# Designing a minibinder for a putative pre-16S rRNA nuclease

Target, from Ralstonia pickettii: MPEPARPATASVPVEGTLLAFDYGEKRIGVALGNTVSRSARALETIPNRSVDFRFAQISRLVGEWQPVGFVVGMPVHPDGEEQPMIKLAKRFGNQLLGRYGLPVTWVDERYSSIAAQDAGASDDVLDAEAARIILQQFFDEHA

Starting binder, 67 residues: SEEEKRRRQAIARRKIAPLMRLYNKGKSEKLRDYFTDEMIMMAREADLDVDVVMEELREFIKRYPVQ

Predicted structure:
Amino acid sequence: MPEPARPATASVPVEGTLLAFDYGEKRIGVALGNTVSRSARALETIPNRSVDFRFAQISRLVGEWQPVGFVVGMPVHPDGEEQPMIKLAKRFGNQLLGRYGLPVTWVDERYSSIAAQDAGASDDVLDAEAARIILQQFFDEHA
Amino acid sequence: SEEEKRRRQAIARRKIAPLMRLYNKGKSEKLRDYFTDEMIMMAREADLDVDVVMEELREFIKRYPVQ
Repeated sequence: MPEPARPATASVPVEGTLLAFDYGEKRIGVALGNTVSRSARALETIPNRSVDFRFAQISRLVGEWQPVGFVVGMPVHPDGEEQPMIKLAKRFGNQLLGRYGLPVTWVDERYSSIAAQDAGASDDVLDAEAARIILQQFFDEHA
Repeated sequence: SEEEKRRRQAIARRKIAPLMRLYNKGKSEKLRDYFTDEMIMMAREADLDVDVVMEELREFIKRYPVQ
């Protein structure tokens, strides 16, 4: 009985797309990139209405882009104080891991103060751009 | 400098092949369009002839058809 002996290149580093998120209470910015070019682009903004709604939208994106992993921004306060958004971002990342089984990396938002200044603009472009900055920072830091 | 330009072009060409493989693995037209755009962007940044890169992609598809 012949055995299909195409083992794997499973030991080869995983190449593919990444989805990055700027998690906010009202909106989630989304960016797309890949491990080869290591160039991030803004993708879209998801209304953060309910658990079921946000994860229905994320499941759509996972199906469309076939990511090999996720990147989630971690808000950084200049004073180092604990912030409620840190707990929410951690919970969101843990939900991504639990729901999709893909690795999640948290990245300190180096530009979070700029994104916070624009947070009240309610501009979907700004939220997706914040996610792009997060993903590009990930690529720059994990060369 | 011409030496630096040639170095950048060599680096870009080494990355284009993996992007072609990712193009081939894509299960949707959206993913394939995305990787095509990535190859074009990489070629432009390295001052490579985009028409040459696109011809390489066409030849790759003939050899390794999607689906």

The site combines target strand residues (T17, L32, G33, N34, R41), loop residues (E15, G16, V36, S37, Q66) and helical E64 and W65. Binder helix 1 lies against E15, G16 and V36, the following loop meets Q66, and helix 2 covers the rest.

All structures and binding outcomes here are computed predictions, not laboratory measurements. Each variant is made from, and compared with, the best design so far, called the baseline. Residues belong to the binder unless assigned to the target.

## The turn after helix 1

N24G/K25A/G26A alters the end of helix 1 and the start of the loop. N24 has no lasting target contact, while K25 and G26 graze target Q66. The modelled interface improves, and this variant becomes the baseline. The A25 backbone now hydrogen-bonds to target Q66, S28 bonds to the backbone of target E64, and G24 brushes target P4. The turn may sit better, though no single change can be credited.

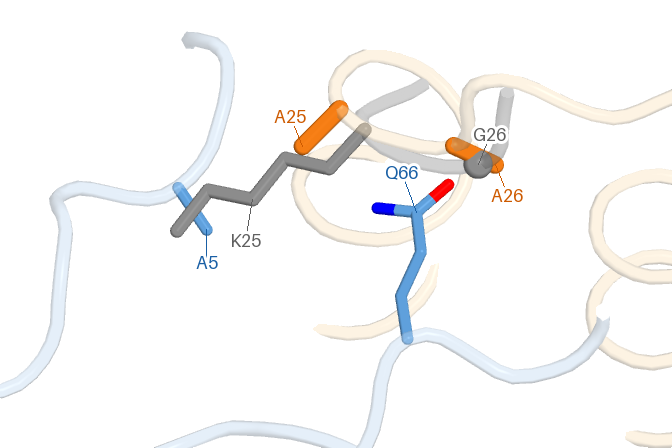
K25A/G26A near target A5 and Q66, with old side chains gray, new ones orange and target residues blue. Dashes in these pictures mark polar contacts in a single prediction; some don't hold up in repeat predictions, and the text doesn't count them.

## The helical faces and the target's N-terminus

In K15V/Y34Q, K15 of helix 1 rests on target V36. Y34 of helix 2 lies against target L32, R41 and W65 and hydrogen-bonds to target N34. The variant scores far below the baseline. The model cannot place it reliably, perhaps because glutamine lacks the ring that spans this patch, though K15V may contribute.

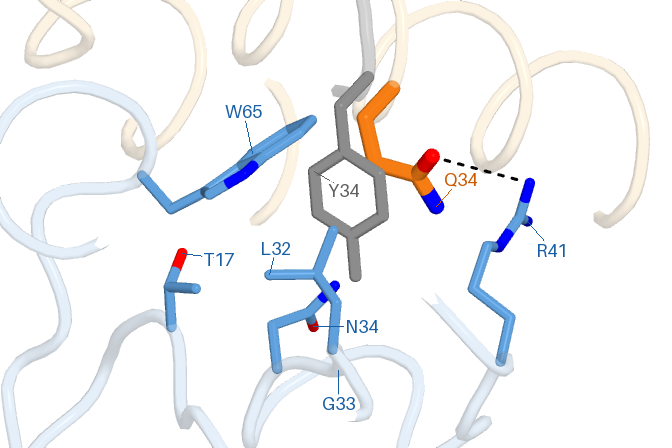
Y34Q among target T17, L32, N34, R41 and W65.

L22A/F60L shrinks two hydrophobic residues: L22 in helix 1, touching target E15 and G16, and F60 in helix 3, touching target P2. The result is expected to be a weaker binder. Neither replacement holds a contact. Glycine leaves the target backbone exposed, and leucine plausibly covers it where alanine falls short.

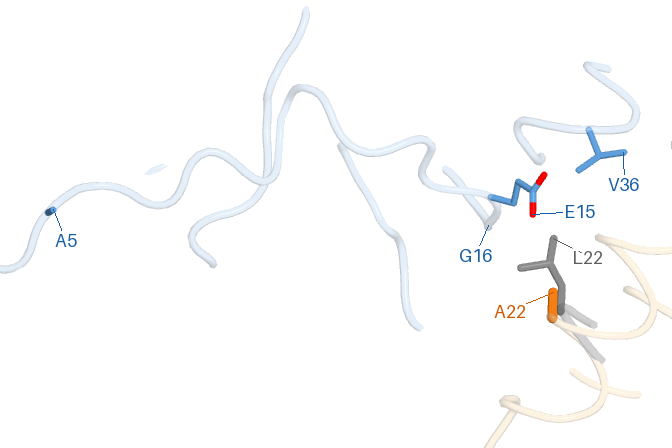
L22A beside target E15, G16 and V36.

Next comes R21F/I40L. R21 in helix 1 lies along target P2 to A5, with a backbone hydrogen bond to A5 and a salt bridge to target E15; I40 in helix 2 has no persistent contact. The variant scores level with the baseline, which stays. Neither new residue engages the target, so R21's contacts seem dispensable.

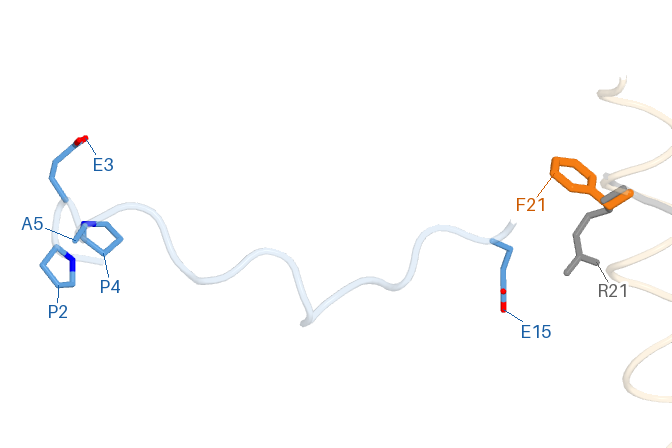
R21F with target P2 to A5 and E15.

E38F/R63K replaces a helix 2 glutamate that hydrogen-bonds to target N34 and S37 and pairs with target R41, plus a helix 3 arginine grazing target M1. The pair is predicted to destabilize the complex. F38 merely leans on target S37, K63 makes no lasting contact, and F35 leaves target N34 as Y34 settles against it. Losing the carboxylate's polar bonds is the likely cost.

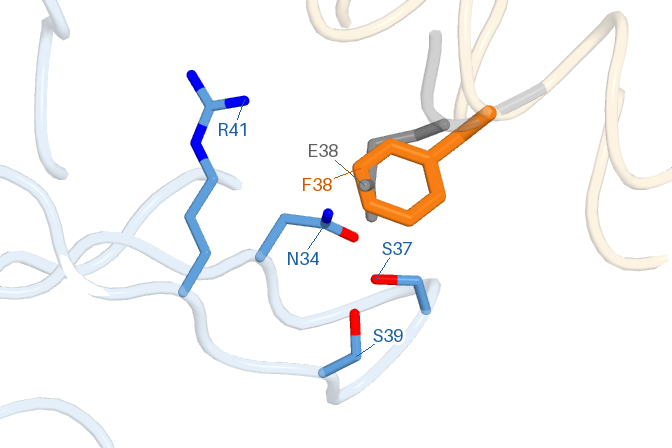
E38F near target N34, S37 and R41.

M20I/R21K/Y34Q changes M20, which touches target P2 from helix 1, along with R21 and Y34 and their contacts described above. The modelled interface deteriorates sharply. I20 and K21 disengage, and Q34 only hydrogen-bonds to target R41. F35 also loses target T17, and E38 its salt bridge. Since R21 has proved replaceable, suspicion falls mainly on the missing tyrosine, which may support its neighbours.

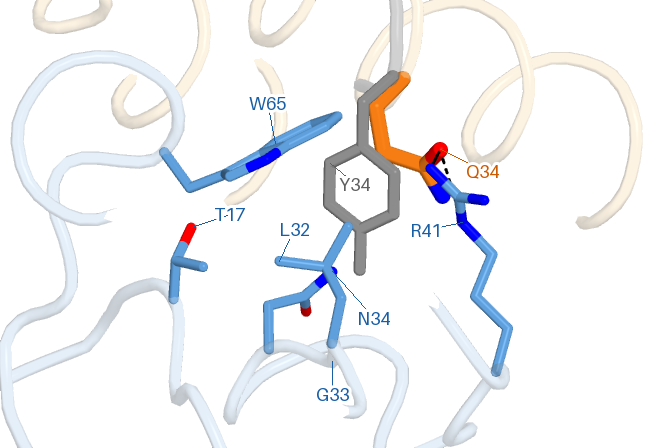
Y34Q facing target L32, N34, R41 and W65.

In A17L/R21E/S28T, A17 of helix 1 skims target P2, R21 follows the target's N-terminus, and loop residue S28 bonds to the target E64 backbone. Predicted binding is essentially unchanged, and the baseline stands. L17 and E21 have no stable contacts, T28 preserves the bond, and K15 gains one to the target V36 backbone. Even charge reversal at 21 appears tolerable.

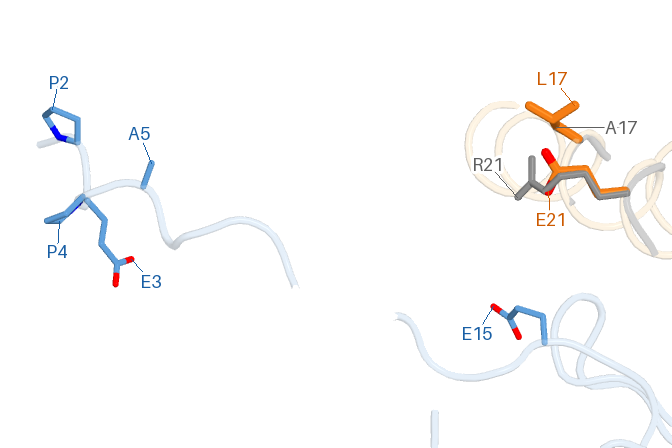
A17L/R21E near target P2 to A5 and E15.

## The loop and the helices on either side

K27D/F35Y/M41P involves loop residue K27, which lies on target Q66 and bonds to it through its backbone. In helix 2, F35 touches target T17 and N34, and M41 grazes target R41. This variant is expected to be a much weaker binder. D27 and Y35 retain their predecessors' contacts and Y34 gains packing on target N34, but P41 makes none and K15 leaves target V36. These shifts explain little; proline, lacking a backbone NH, may distort helix 2.

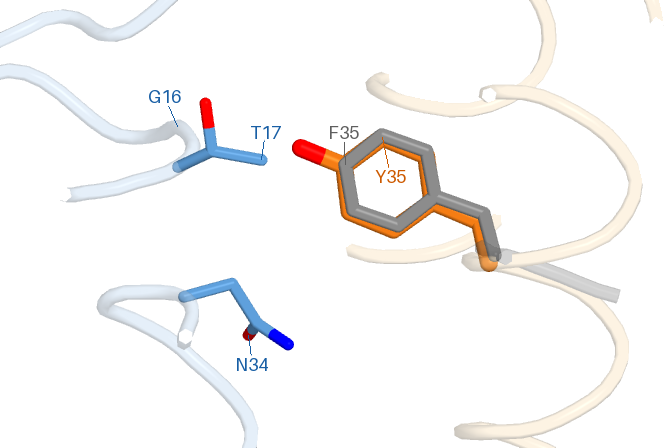
F35Y beside target G16, T17 and N34.

A26N/K27I changes adjacent loop residues, A26 lightly touching target Q66 and K27 bonded to it. The variant falls far below the baseline in score. N26 gains a backbone bond to target Q66, but A25 and I27 lose theirs, K15 leaves target V36, and the R21 salt bridge breaks. A reshaped loop may be shifting helix 1.

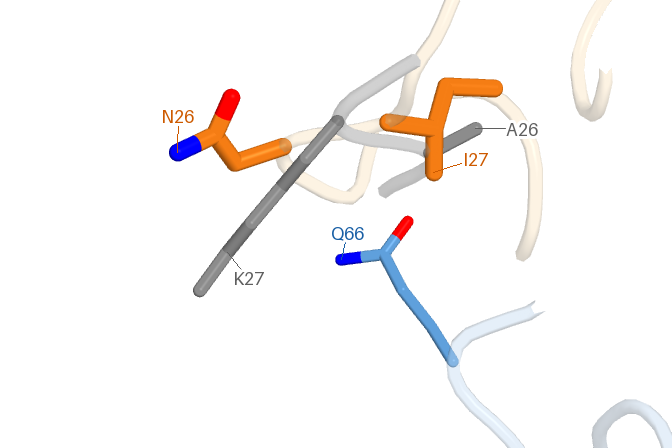
A26N/K27I at target Q66.

## Around target V36 and S37

R14E/P18K alters helix 1, where R14 has no sustained contact and P18 rests on target V36. The changes are predicted to stabilize the complex, and both enter the baseline. E14 stays uninvolved, while K18 lies against target V36 and E15 and forms a salt bridge with E15. Lysine offers both a hydrocarbon stem and a complementary charge, and removing proline may steady the helix, although R14E could also help.

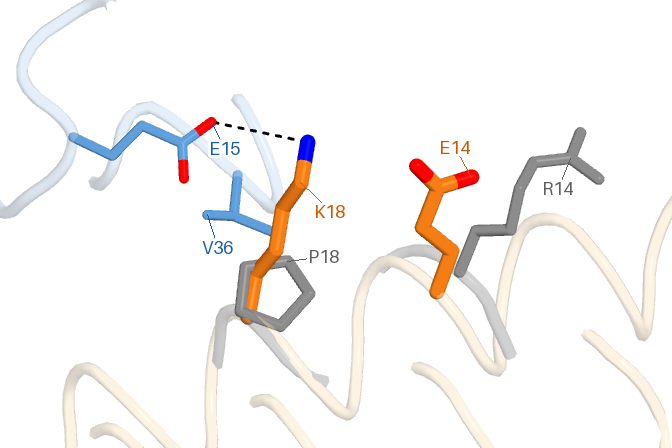
R14E/P18K with target E15 and V36.

Y34A/E38A trims two helix 2 residues. In this baseline Y34 covers target T17, L32, R41 and W65 and bonds to target N34, while E38 links target N34, S37 and R41. The modelled interface deteriorates. A34 only brushes target W65, A38 skims target N34 and S37, and F35 loses target T17. Methyl groups presumably replace neither the packing nor the polar bonds.

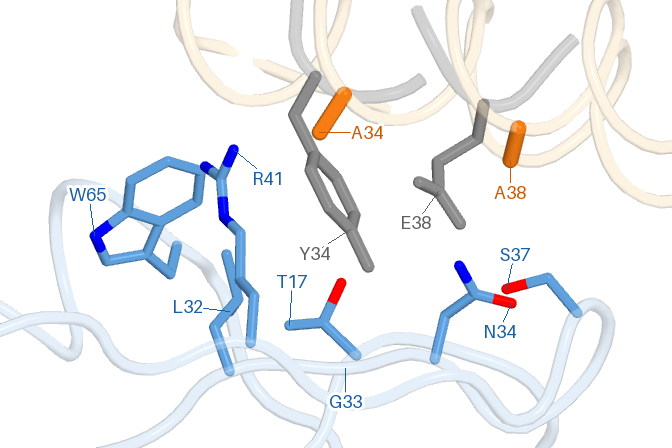
Y34A/E38A with target T17, L32, N34, S37, R41 and W65.

With R21Q/S28E, R21 by now has no regular contact, and S28 still bonds to the target E64 backbone. The score hardly moves, so neither change is kept. Q21 remains free, while E28 loses the bond and rests against target E64, as K30 now does. That packing may compensate, or the bond may matter little.

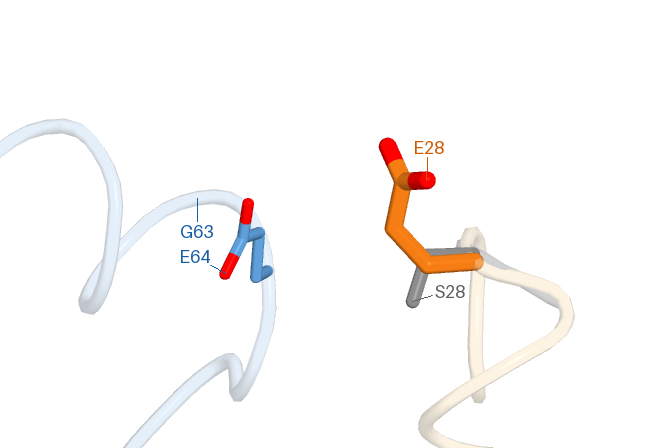
S28E beside target G63 and E64.

A26D/E38Y/M42Q changes A26 at the edge of target Q66, E38 with its polar bonds, and M42, which rests on target S37 from helix 2. The set is predicted to destabilize the complex severely. No dependable binding arrangement emerges. An aromatic residue again replaces E38, but the other changes could share the blame.

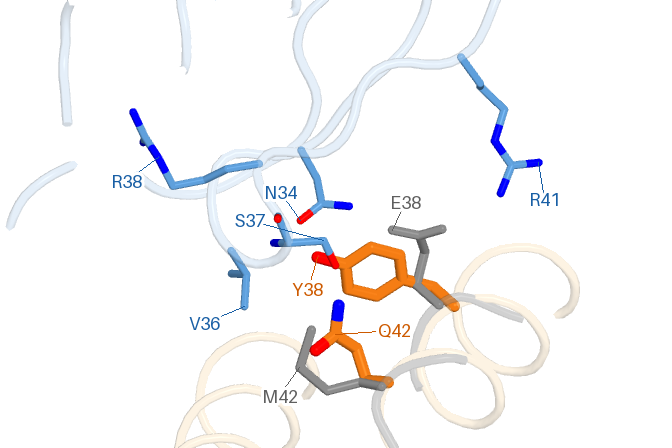
E38Y/M42Q, laid onto the baseline's pose, near target N34, V36, S37 and R41.

## Along helix 1 and across to position 34

In L19T/A25T, L19 lies on target V36 and the A25 backbone bonds to target Q66. The variant is expected to bind about as well as the baseline, which is retained. T19 only grazes target V36 and K18 loses its packing on target E15, while T25 keeps the bond and reaches target A5. A backbone bond can plausibly survive different side chains.

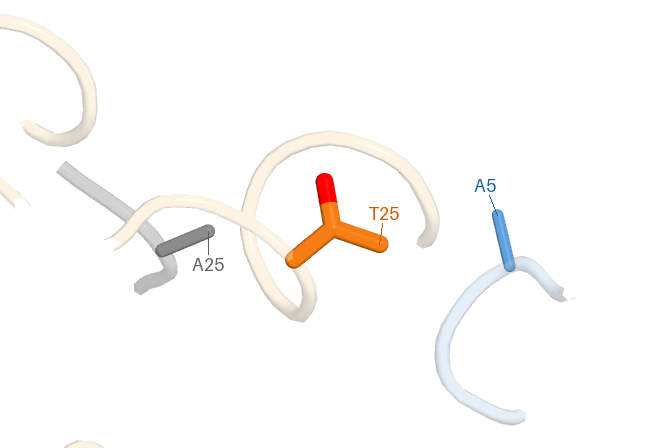
A25T next to target A5.

A25L/Y34E revisits A25, bonded to target Q66, and Y34, on the patch around target L32 and W65. It scores below the baseline. L25 keeps its bond. E34 touches target W65 and pairs with target R41, but E38 loses that salt bridge and F35 loses target T17. The new charge seems only to take over an existing interaction while giving up the ring's coverage.

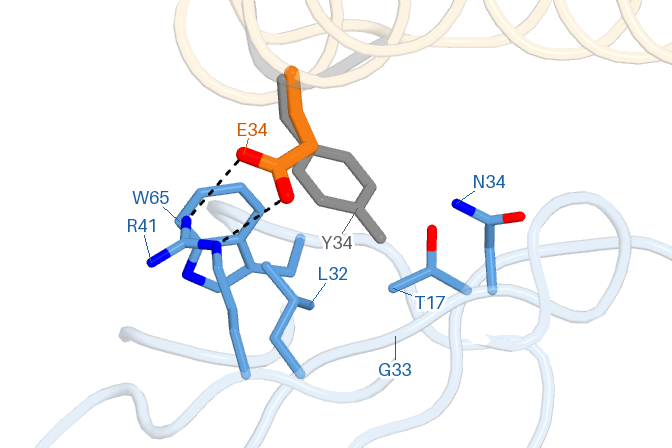
Y34E among target T17, L32, N34, R41 and W65.

K15M/L22S replaces K15, on target V36, and L22, on target G16. The modelled interface deteriorates greatly. M15 still meets target V36, whereas S22 holds no contact. As with alanine, a short side chain probably leaves target G16 uncovered, although losing K15's charge may also count.

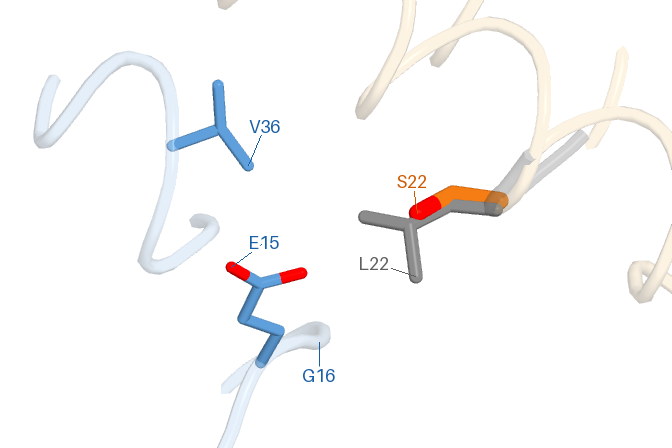
L22S near target E15, G16 and V36.

R21L/A25V changes the unengaged R21 and the A25 that bonds to target Q66. The pair is predicted to leave the complex about as stable, and is not carried forward. L21 stays free, V25 keeps the bond, and K18 loses packing on target E15. Both positions appear permissive.

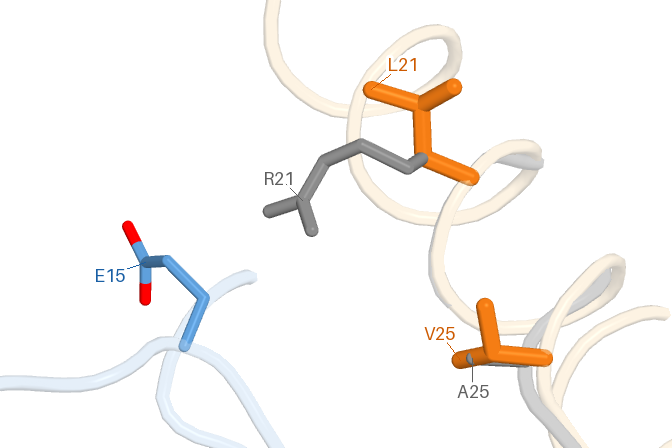
R21L/A25V with target E15.

## What the target wants

The best design combines N24G/K25A/G26A with R14E/P18K: SEEEKRRRQAIAREKIAKLMRLYGAAKSEKLRDYFTDEMIMMAREADLDVDVVMEELREFIKRYPVQ

It scores far above the starting binder, and its interface is predicted with confidence.

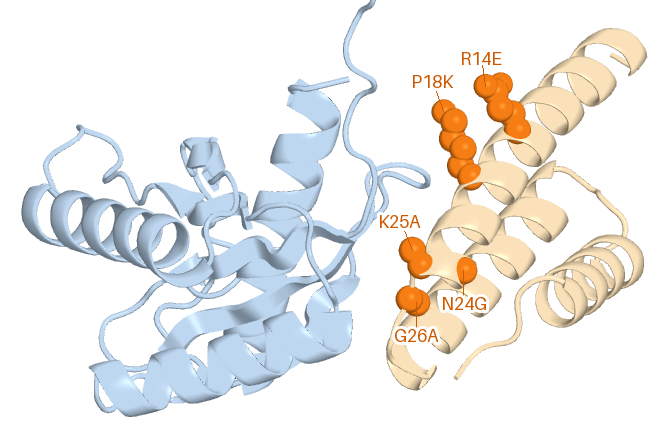
The final complex, with the target pale blue, the binder pale orange and side chains that differ from the start as orange spheres.

Because changes always came in groups, preferences at single positions are inferences. On helix 2, the predictions favor tyrosine at 34, covering target T17, L32, R41 and W65 while bonding to N34, and glutamate at 38 for target N34, S37 and R41. F35 and M42 add packing. K30 pairs with target E64, and K30 and L31 rest on target W65, though these two were never varied.

On helix 1, they favor a sizeable hydrophobic residue at 22 over target G16, and lysine at 18 between target V36 and E15, with K15 and L19 also against V36. The turn scores best with backbone bonds from 25 and 27 to target Q66 and with A26 and K27 retained. Positions 21, 25 and 28 accept varied side chains.

The predictions argue against small or polar replacements for Y34 and L22, aromatic residues or alanine at 38, and probably proline within helix 2.